Designing a minibinder for a GNAT family N-acetyltransferase

The target is a GNAT family N-acetyltransferase, and the starting design is a helical minibinder of 90 residues. All structures and binding effects described here come from computation, and none is an experimental finding.

Target sequence: MEWIFKSFDELTNEELYAVLKLRFEVFVIEQECLEIDPDDKDQKCMHLILEDDGKIIGCARILPPNLSYDEPSIGRIVLDKTYRGKGLGREIVQKCIDFIHNIMKIQKIRISGQAYLLDFYKSFGFVVTKGPYFEDKIPHYQMLLS

Starting design: MTREEAEDKAYEIFNEIRMNLKPVLDAYADSPQDEGLDAYLKSFDEGEAKLLADLEASGAEDYDEIVAMVRSRFRRFKKQARSDFEFYGP

This is the structural model for those sequences.
């Protein structure tokens, strides 16, 4: 497997298409989130791409400081259905944290997470800073890694 | 019971059951059987049945329409629950 970090402008047309297709397959088709997934933030993000034998099977995005929060953030985390249950979701999050810390040289990372994932994010060292607040009747917490 | 009240209760049930995902995943990791996922998904069926019974008892005016909405929401909730188990699982 290969872990690749590219800015939006560094993505090839094929890579961008594959990332958006995977996000559509998971968020829209599988999870039935019937909202436009591309939100005009992707153009400003660093993109994590996970490849296996030339196929993009996972992705996430790193939001720079002052886009959604003062701190950088992580979002749009997806895995191909056939690659789940192998700890790769956790590894994607850790790779994004490592990039922010070691390449961007920024300590603090802020996220908004659904309440049911609190323990998952706490396991990386995130702590709750605000919440609960509701989006679409789902409780969320804002969390910070320092 | 109004449509909005029924929808709010459906999400309350969804949010409450989802808080059990981590203990379910932890139990599955210790004893890898599908029993954990099946039990997790069954709790959504039980919550749906309870809400539909409460709706009937309430004498809701738009009963058939609200039933259809509740069933639709719980279909979506179970898809999400299965996806979560698969994504965050061992």
């Amino acid at each position: 497997m290969e872990w690749i970090f590219k800015s939006f402008d560094e993505l090839t047309n094929e890579e961008l298409y594959a990332v958006l297709k995977l996000r559509f397959e998971v968020f829209v088709i599988e999870q039935e989130c019937l909202e436009i997934d591309p939100d005009d933030k992707d153009q400003k993000c660093m993109h994590l791409i996970l490849e296996d034998d030339g196929k993009i099977i996972g992705c996430a995005r790193i939001l720079p400081p002052n886009l959604s929060y003062d701190e950088p953030s992580i979002g749009r985390i997806v895995l191909d259905k056939t690659y789940r249950g192998k700890g790769l979701g956790r590894e994607i999050v850790q790779k994004c944290i490592d990039f922010i810390h070691n390449i961007m040289k920024i300590q603090k990372i802020r996220i908004s997470g659904q309440a049911y994932l609190l323990d998952f994010y706490k396991s990386f060292g995130f702590v709750v800073t605000k919440g609960p607040y509701f989006e679409d009747k789902i409780p969320h917490y804002q969390m910070l890694l320092s | 019971m109004t449509r909005e009240e029924a929808e709010d209760k459906a999400y309350e049930i969804f949010n409450e059951i989802r808080m059990n995902l981590k203990p379910v995943l932890d139990a599955y990791a210790d004893s890898p059987q599908d029993e954990g996922l099946d039990a997790y998904l069954k709790s959504f069926d039980e919550g749906e049945a309870k809400l539909l019974a409460d709706l009937e008892a309430s004498g809701a005016e738009d009963y058939d329409e609200i039933v259809a909405m509740v069933r639709s929401r719980f279909r979506r909730f179970k898809k999400q629950a299965r996806s979560d188990f698969e994504f965050y699982g061992p």

The binder rests on the target through its first and third helices. The first runs from target Lys137 and Ile138 to Tyr116 and Asp119. The third meets target Glu30, Gln31 and Glu32, then sets its own Phe87 among target Ile77, Val78 and Leu79 and its Tyr88 against target Leu117 and Phe120. Each candidate makes replacements in the binder and is compared with the working design, the best one so far.

Problem: Binder Arg18 hydrogen-bonds to target Gln114 and Tyr116 and lies against the tyrosine. What does R18W do?

Solution: The calculation strongly disfavors it and finds no reliable binding pose. Tryptophan probably cannot reproduce the reach and hydrogen bonding of arginine.

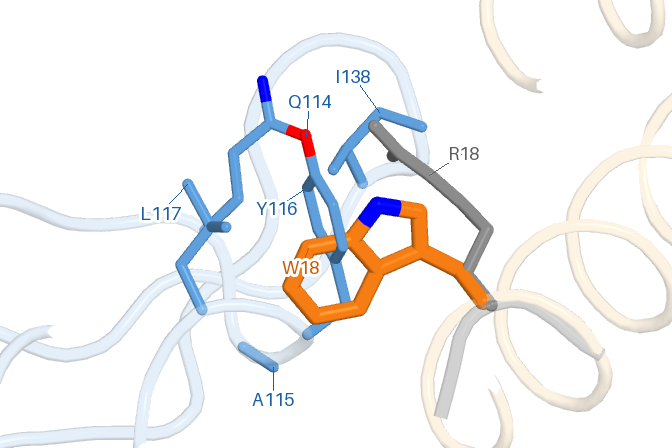
R18W, laid onto the earlier design's pose near target Gln114 and Tyr116, with the old side chain gray, the new one orange and target residues blue. Each close-up shows one of several predicted models, with close polar atoms joined by dashes; the text follows the consensus of the predictions, so the two can differ.

Problem: Binder Phe14 rests on target Ile138. How does F14R fare?

Solution: It is a much poorer predicted binder, with no dependable placement on the target. A charged group is likely a bad substitute for a ring covering a hydrophobic side chain.

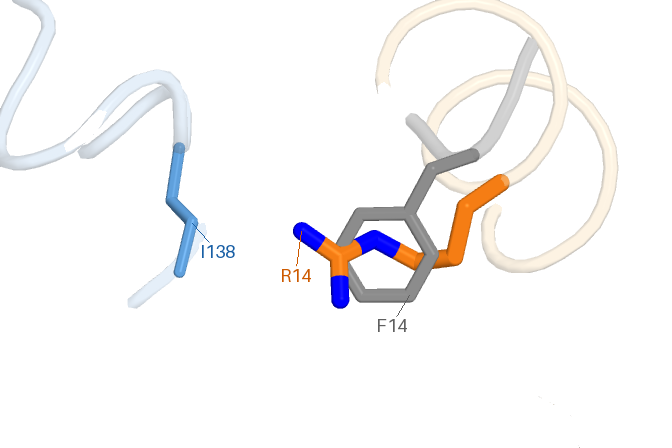
F14R beside target Ile138.

Problem: Binder Ser83 hydrogen-bonds to target Glu30, and binder Asp84 to target Tyr116. What follows from S83K+D84N?

Solution: The modelled interface deteriorates sharply, leaving the pose uncertain. Lysine may be too long despite the nearby acid, or asparagine may be a weaker partner for the tyrosine; the pair does not separate these explanations.

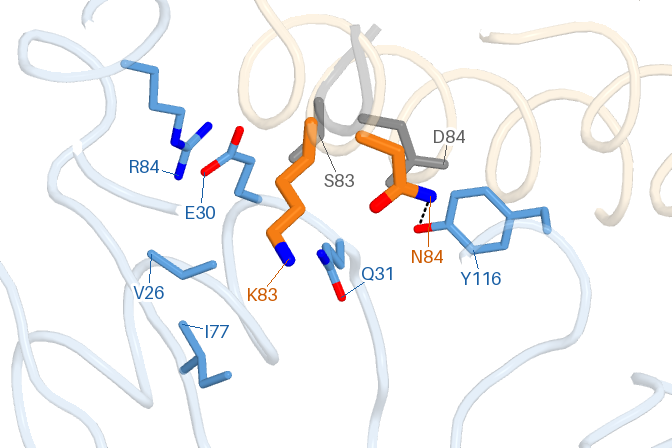
S83K+D84N with target Glu30, Gln31 and Tyr116.

Problem: Binder Gln33, in the second helix, has no consistent target contact, while binder Tyr88 lies against target Leu117 and Phe120. What about Q33L+Y88H?

Solution: The calculation favors the pair, which enters the working design. His88 keeps the same partners, and Leu33 has no stable contact. Binder Gln80 and Ser83 gain hydrogen bonds to target Gln31, while binder Arg18 loses its bond to target Tyr116. The third helix may seat better, though neither replacement can be credited alone.

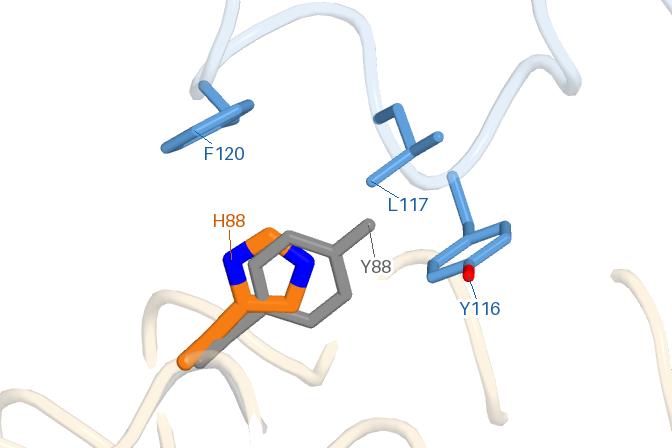
Y88H near target Tyr116, Leu117 and Phe120.

Problem: The binder's last residue, Pro90, makes a backbone hydrogen bond with target Gly87. What is the effect of P90R?

Solution: The modelled interface improves, and Arg90 is kept. It only grazes target Gly85, Lys86 and Gly87, but binder Gly89 now makes the backbone bond to Gly87, and binder Glu86 gains a salt bridge with target Lys81. The benefit appears indirect, through the way the tail settles.

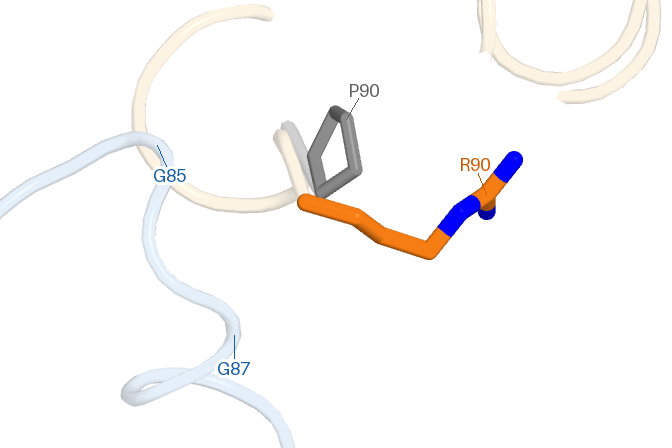
P90R near target Gly85 and Gly87.

Problem: Binder Leu21 touches target Tyr116, and binder Leu37 has no regular partner on the target. How does L21I+L37A compare?

Solution: This is a better predicted binder, and both replacements carry forward. Ile21 still meets Tyr116 and Ala37 remains out of steady contact, but binder Leu33 now packs against target Arg84 and Gly85. Repacking within the binder may bring its second helix closer.

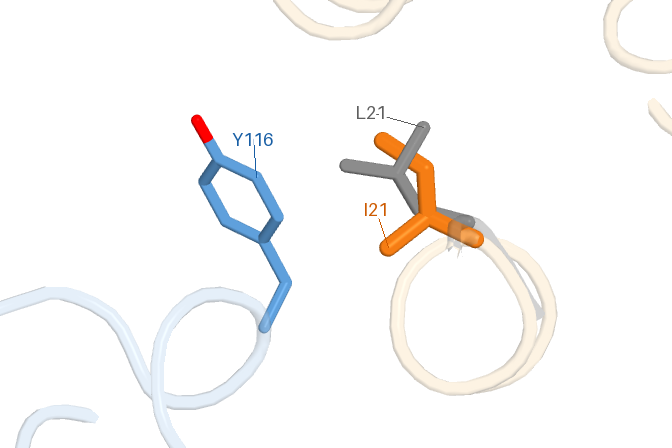
L21I beside target Tyr116.

Problem: Binder Tyr11 covers target Lys137 and Ile138, and binder Leu33 lies on target Arg84 and Gly85. What happens with Y11R+L33H?

Solution: The pair is heavily disfavored by the calculation, and no trustworthy pose emerges. Both replacements put more polar groups at packing sites, so either could be responsible.

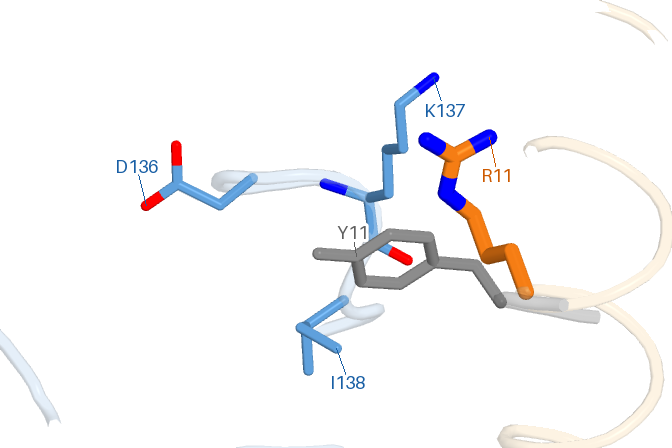
Y11R, laid onto the earlier design's pose, with target Asp136, Lys137 and Ile138.

Problem: Binder Gln80 hydrogen-bonds to the backbone of target Gln31, while binder Arg90 brushes the target's Gly85 to Gly87 loop. What does Q80M+R90L give?

Solution: The modelled interface deteriorates greatly. Met80 touches Gln31 without the hydrogen bond, and Leu90 hardly meets the loop. Binder Tyr11 loses target Ile138, and salt bridges from binder Arg75 to target Glu32 and binder Glu86 to target Lys81 disappear. Losing the amide is one plausible cause, though the change at the tail may contribute.

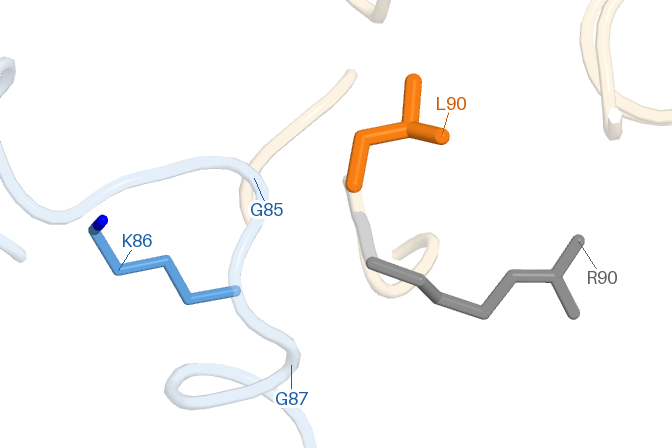
R90L near target Gly85, Lys86 and Gly87.

Problem: Binder Glu86 sits near the like charge of target Glu30, forms salt bridges with target Lys81 and Arg84, and bonds to the backbone of target Gly85. Binder Phe87 contacts target Ile77, Leu79 and Gly89. How does E86Q+F87W fare?

Solution: The result is a far poorer predicted binder. Gln86 retains only packing on Arg84, Trp87 only Ile77, and binder Ile21 loses target Tyr116. The salt bridges may be worth more than relief from repulsion, and tryptophan may be too bulky.

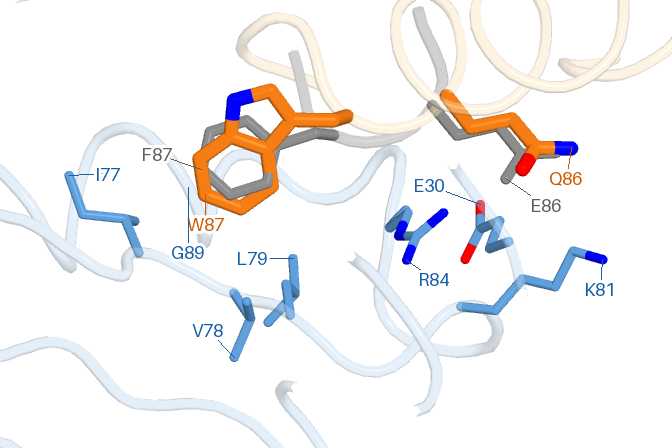
E86Q+F87W among target Glu30, Ile77, Leu79, Lys81 and Arg84.

Problem: Binder Asp8 forms a salt bridge with target Lys137. What does D8E do?

Solution: The prediction is essentially unchanged, so Asp8 stays. Glu8 makes the same salt bridge, presumably because the flexible lysine can reach either acid.

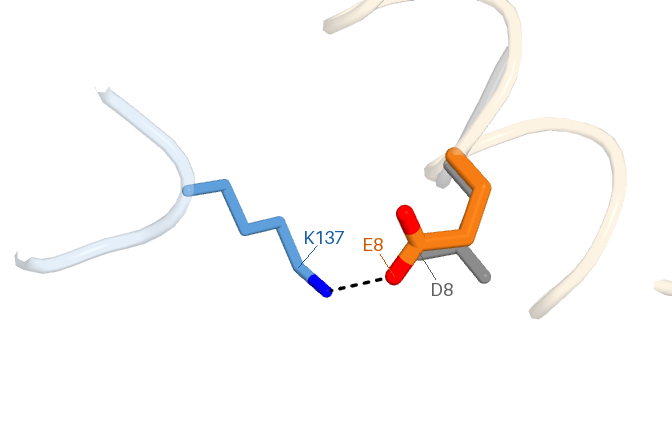
D8E beside target Lys137.

Problem: Binder Gln80 bonds to the backbone of target Gln31, and binder Ser83 hydrogen-bonds to target Glu30 and Gln31. What follows from Q80R+S83F?

Solution: The calculation disfavors this by a wide margin. Arg80 still touches Gln31, and Phe83 reaches target Val26, Gln31 and Arg84, but the hydrogen bonds at both positions are gone. The new packing apparently cannot make up for them.

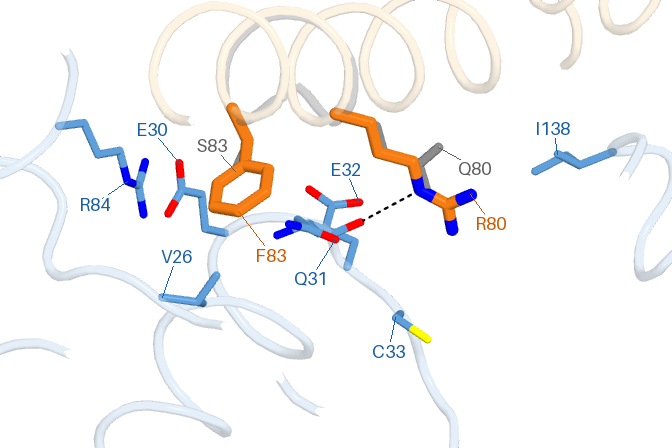
Q80R+S83F with target Val26, Glu30, Gln31 and Arg84.

Problem: Binder Asp84 hydrogen-bonds to target Tyr116, while binder Phe87 sits against target Ile77, Leu79 and Gly89. What about D84Y+F87I?

Solution: The modelled interface deteriorates severely. Tyr84 touches Tyr116 without bonding, and Ile87 meets target Leu79 and Arg84 but leaves Ile77 and Gly89. Binder Ile21 loses Tyr116, and the backbone bond to target Gly87 shifts from binder Gly89 to Arg90. The lost side-chain bond, a less well filled hydrophobic site, or both could explain the result.

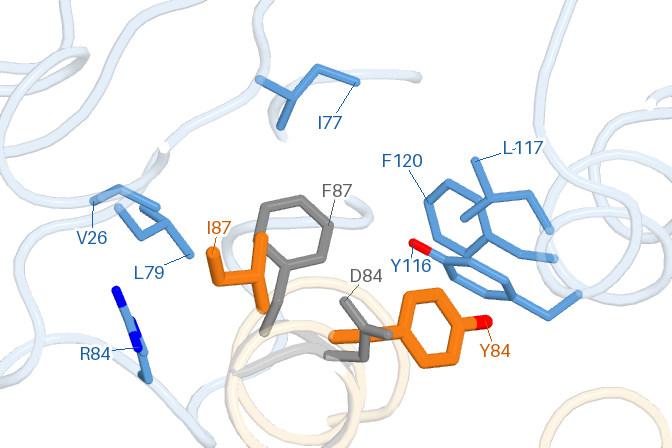
D84Y+F87I near target Ile77, Leu79, Arg84 and Tyr116.

Problem: Binder Tyr11 lies across target Lys137 and Ile138. What does Y11R do by itself?

Solution: It makes a much poorer predicted binder. Arg11 bonds to the backbone of target Asp136 and touches Asp136 and Lys137, but leaves Ile138. Covering the isoleucine seems more valuable than the new bond, and this replacement could account for much of the Y11R+L33H result.

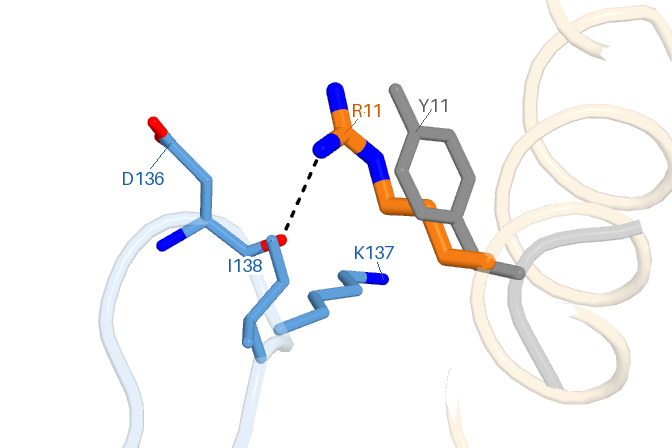
Y11R with target Asp136, Lys137 and Ile138.

Problem: Binder Asp8 pairs with target Lys137, and binder Arg18 bonds to target Gln114 while resting on Tyr116. How does D8W+R18G compare?

Solution: It is strongly disfavored by the calculation, which cannot place the binder with confidence. The pair removes a salt bridge and the entire arginine side chain, and glycine may also loosen the helix. Their separate effects are unknown.

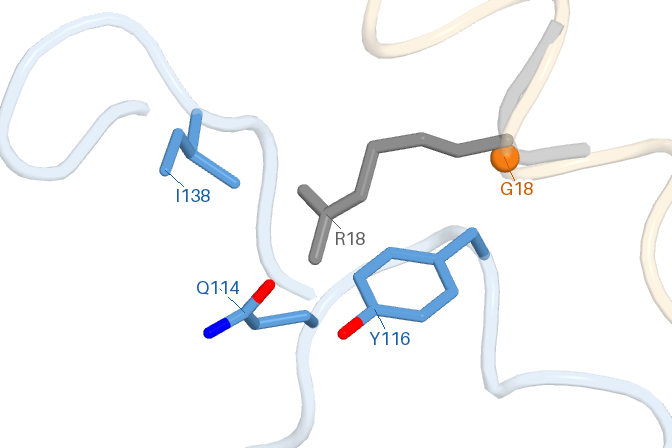
R18G near target Gln114, Tyr116 and Ile138.

Problem: Binder Arg90 only skims target Gly85, Lys86 and Gly87. What is the effect of R90F?

Solution: The modelled interface deteriorates. Phe90 makes equally little contact, and binder Arg76 loses its packing on target Glu32. An exposed position may suit arginine better than a hydrophobic ring, but the contacts offer no clear explanation.

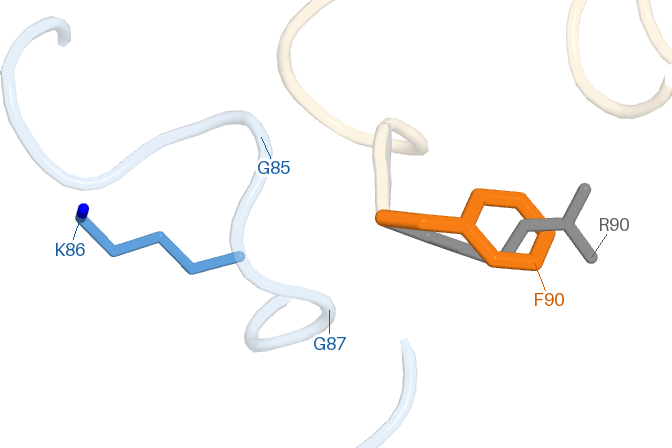
R90F near target Gly85, Lys86 and Gly87.

Problem: Binder Leu33 packs against target Arg84 and Gly85, and binder His88 now touches only target Phe120. What happens with L33M+H88Y?

Solution: This candidate is a far poorer predicted binder. Tyr88 reaches target Tyr116, Leu117 and Phe120, yet Met33 just grazes Gly85, and binder Gly89 loses its bond to target Gly87. The ring's broader contact may not offset those losses.

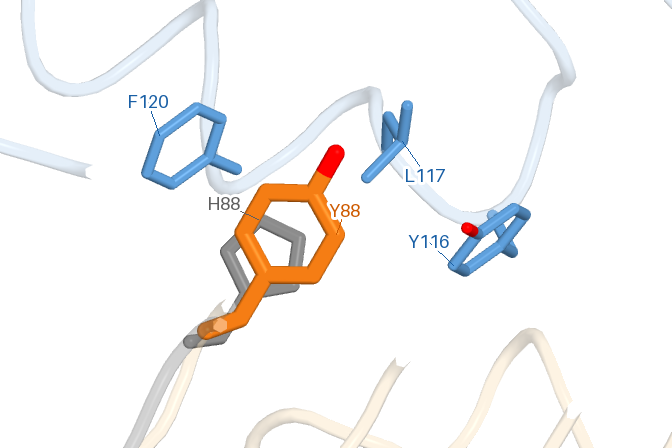
H88Y near target Tyr116, Leu117 and Phe120.

Problem: Binder Leu33 rests on target Arg84 and Gly85, with binder Arg90 lightly touching the adjoining target loop. What does L33M+R90P give?

Solution: The calculation disfavors it. Met33 scarcely touches its partners. Pro90 makes a backbone bond with target Lys86, but binder Gly89 loses its bond to target Gly87 and binder Arg76 leaves target Glu32. This fits the earlier preference for arginine over proline, though methionine may share the cost.

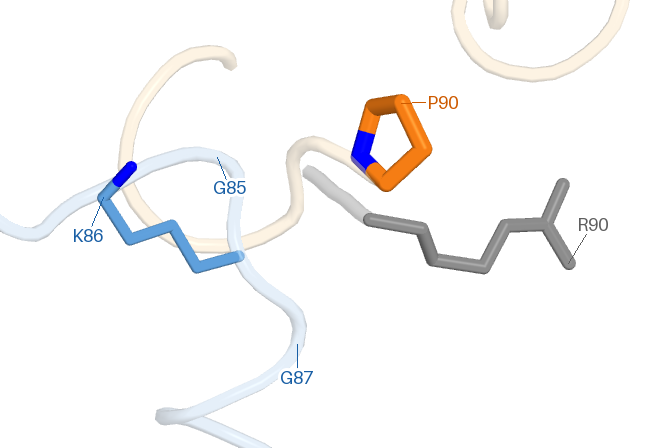
R90P near target Gly85, Lys86 and Gly87.

The best design overall carries L21I+Q33L+L37A+Y88H+P90R. It is a far better predicted binder than the starting design, and its interface is modelled with confidence.

Final design: MTREEAEDKAYEIFNEIRMNIKPVLDAYADSPLDEGADAYLKSFDEGEAKLLADLEASGAEDYDEIVAMVRSRFRRFKKQARSDFEFHGR

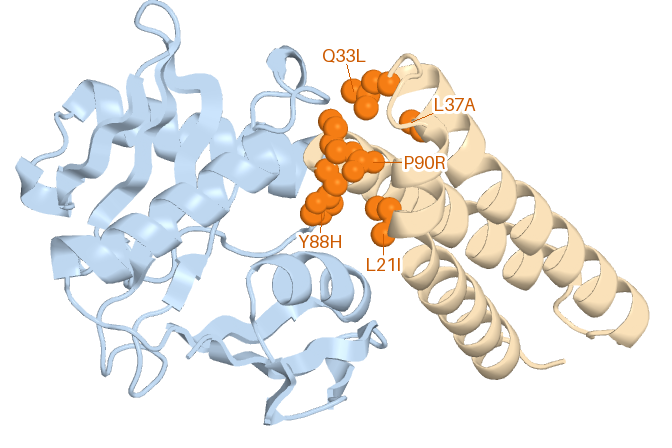
The final complex, with the target pale blue, the binder pale orange and side chains that differ from the start as orange spheres.

On the binder's first helix, the predictions favor aromatic Tyr11 and Phe14 over target Ile138, and Arg18 reaching target Gln114 and Tyr116. Either acid at binder position 8 serves for target Lys137. Arginine at 11 or 14 and tryptophan at 18 are each strongly disfavored.

On the third helix, where the evidence comes from paired replacements, the predictions favor hydrogen-bonding Gln80 and Ser83 at target Glu30 and Gln31, Asp84 at target Tyr116, and acidic Glu86 by target Lys81 and Arg84. Binder Phe87 suits the hydrophobic site at target Ile77 and Leu79, and the compact His88 suits target Phe120 in combination with binder Leu33, which packs on target Arg84 and Gly85.

Binder Ile21 and Ala37 are favored together, as is a tail ending in Arg90, with binder Gly89 bonded to target Gly87. Across the interface, the predictions argue against trading established hydrogen bonds and salt bridges for hydrophobic bulk.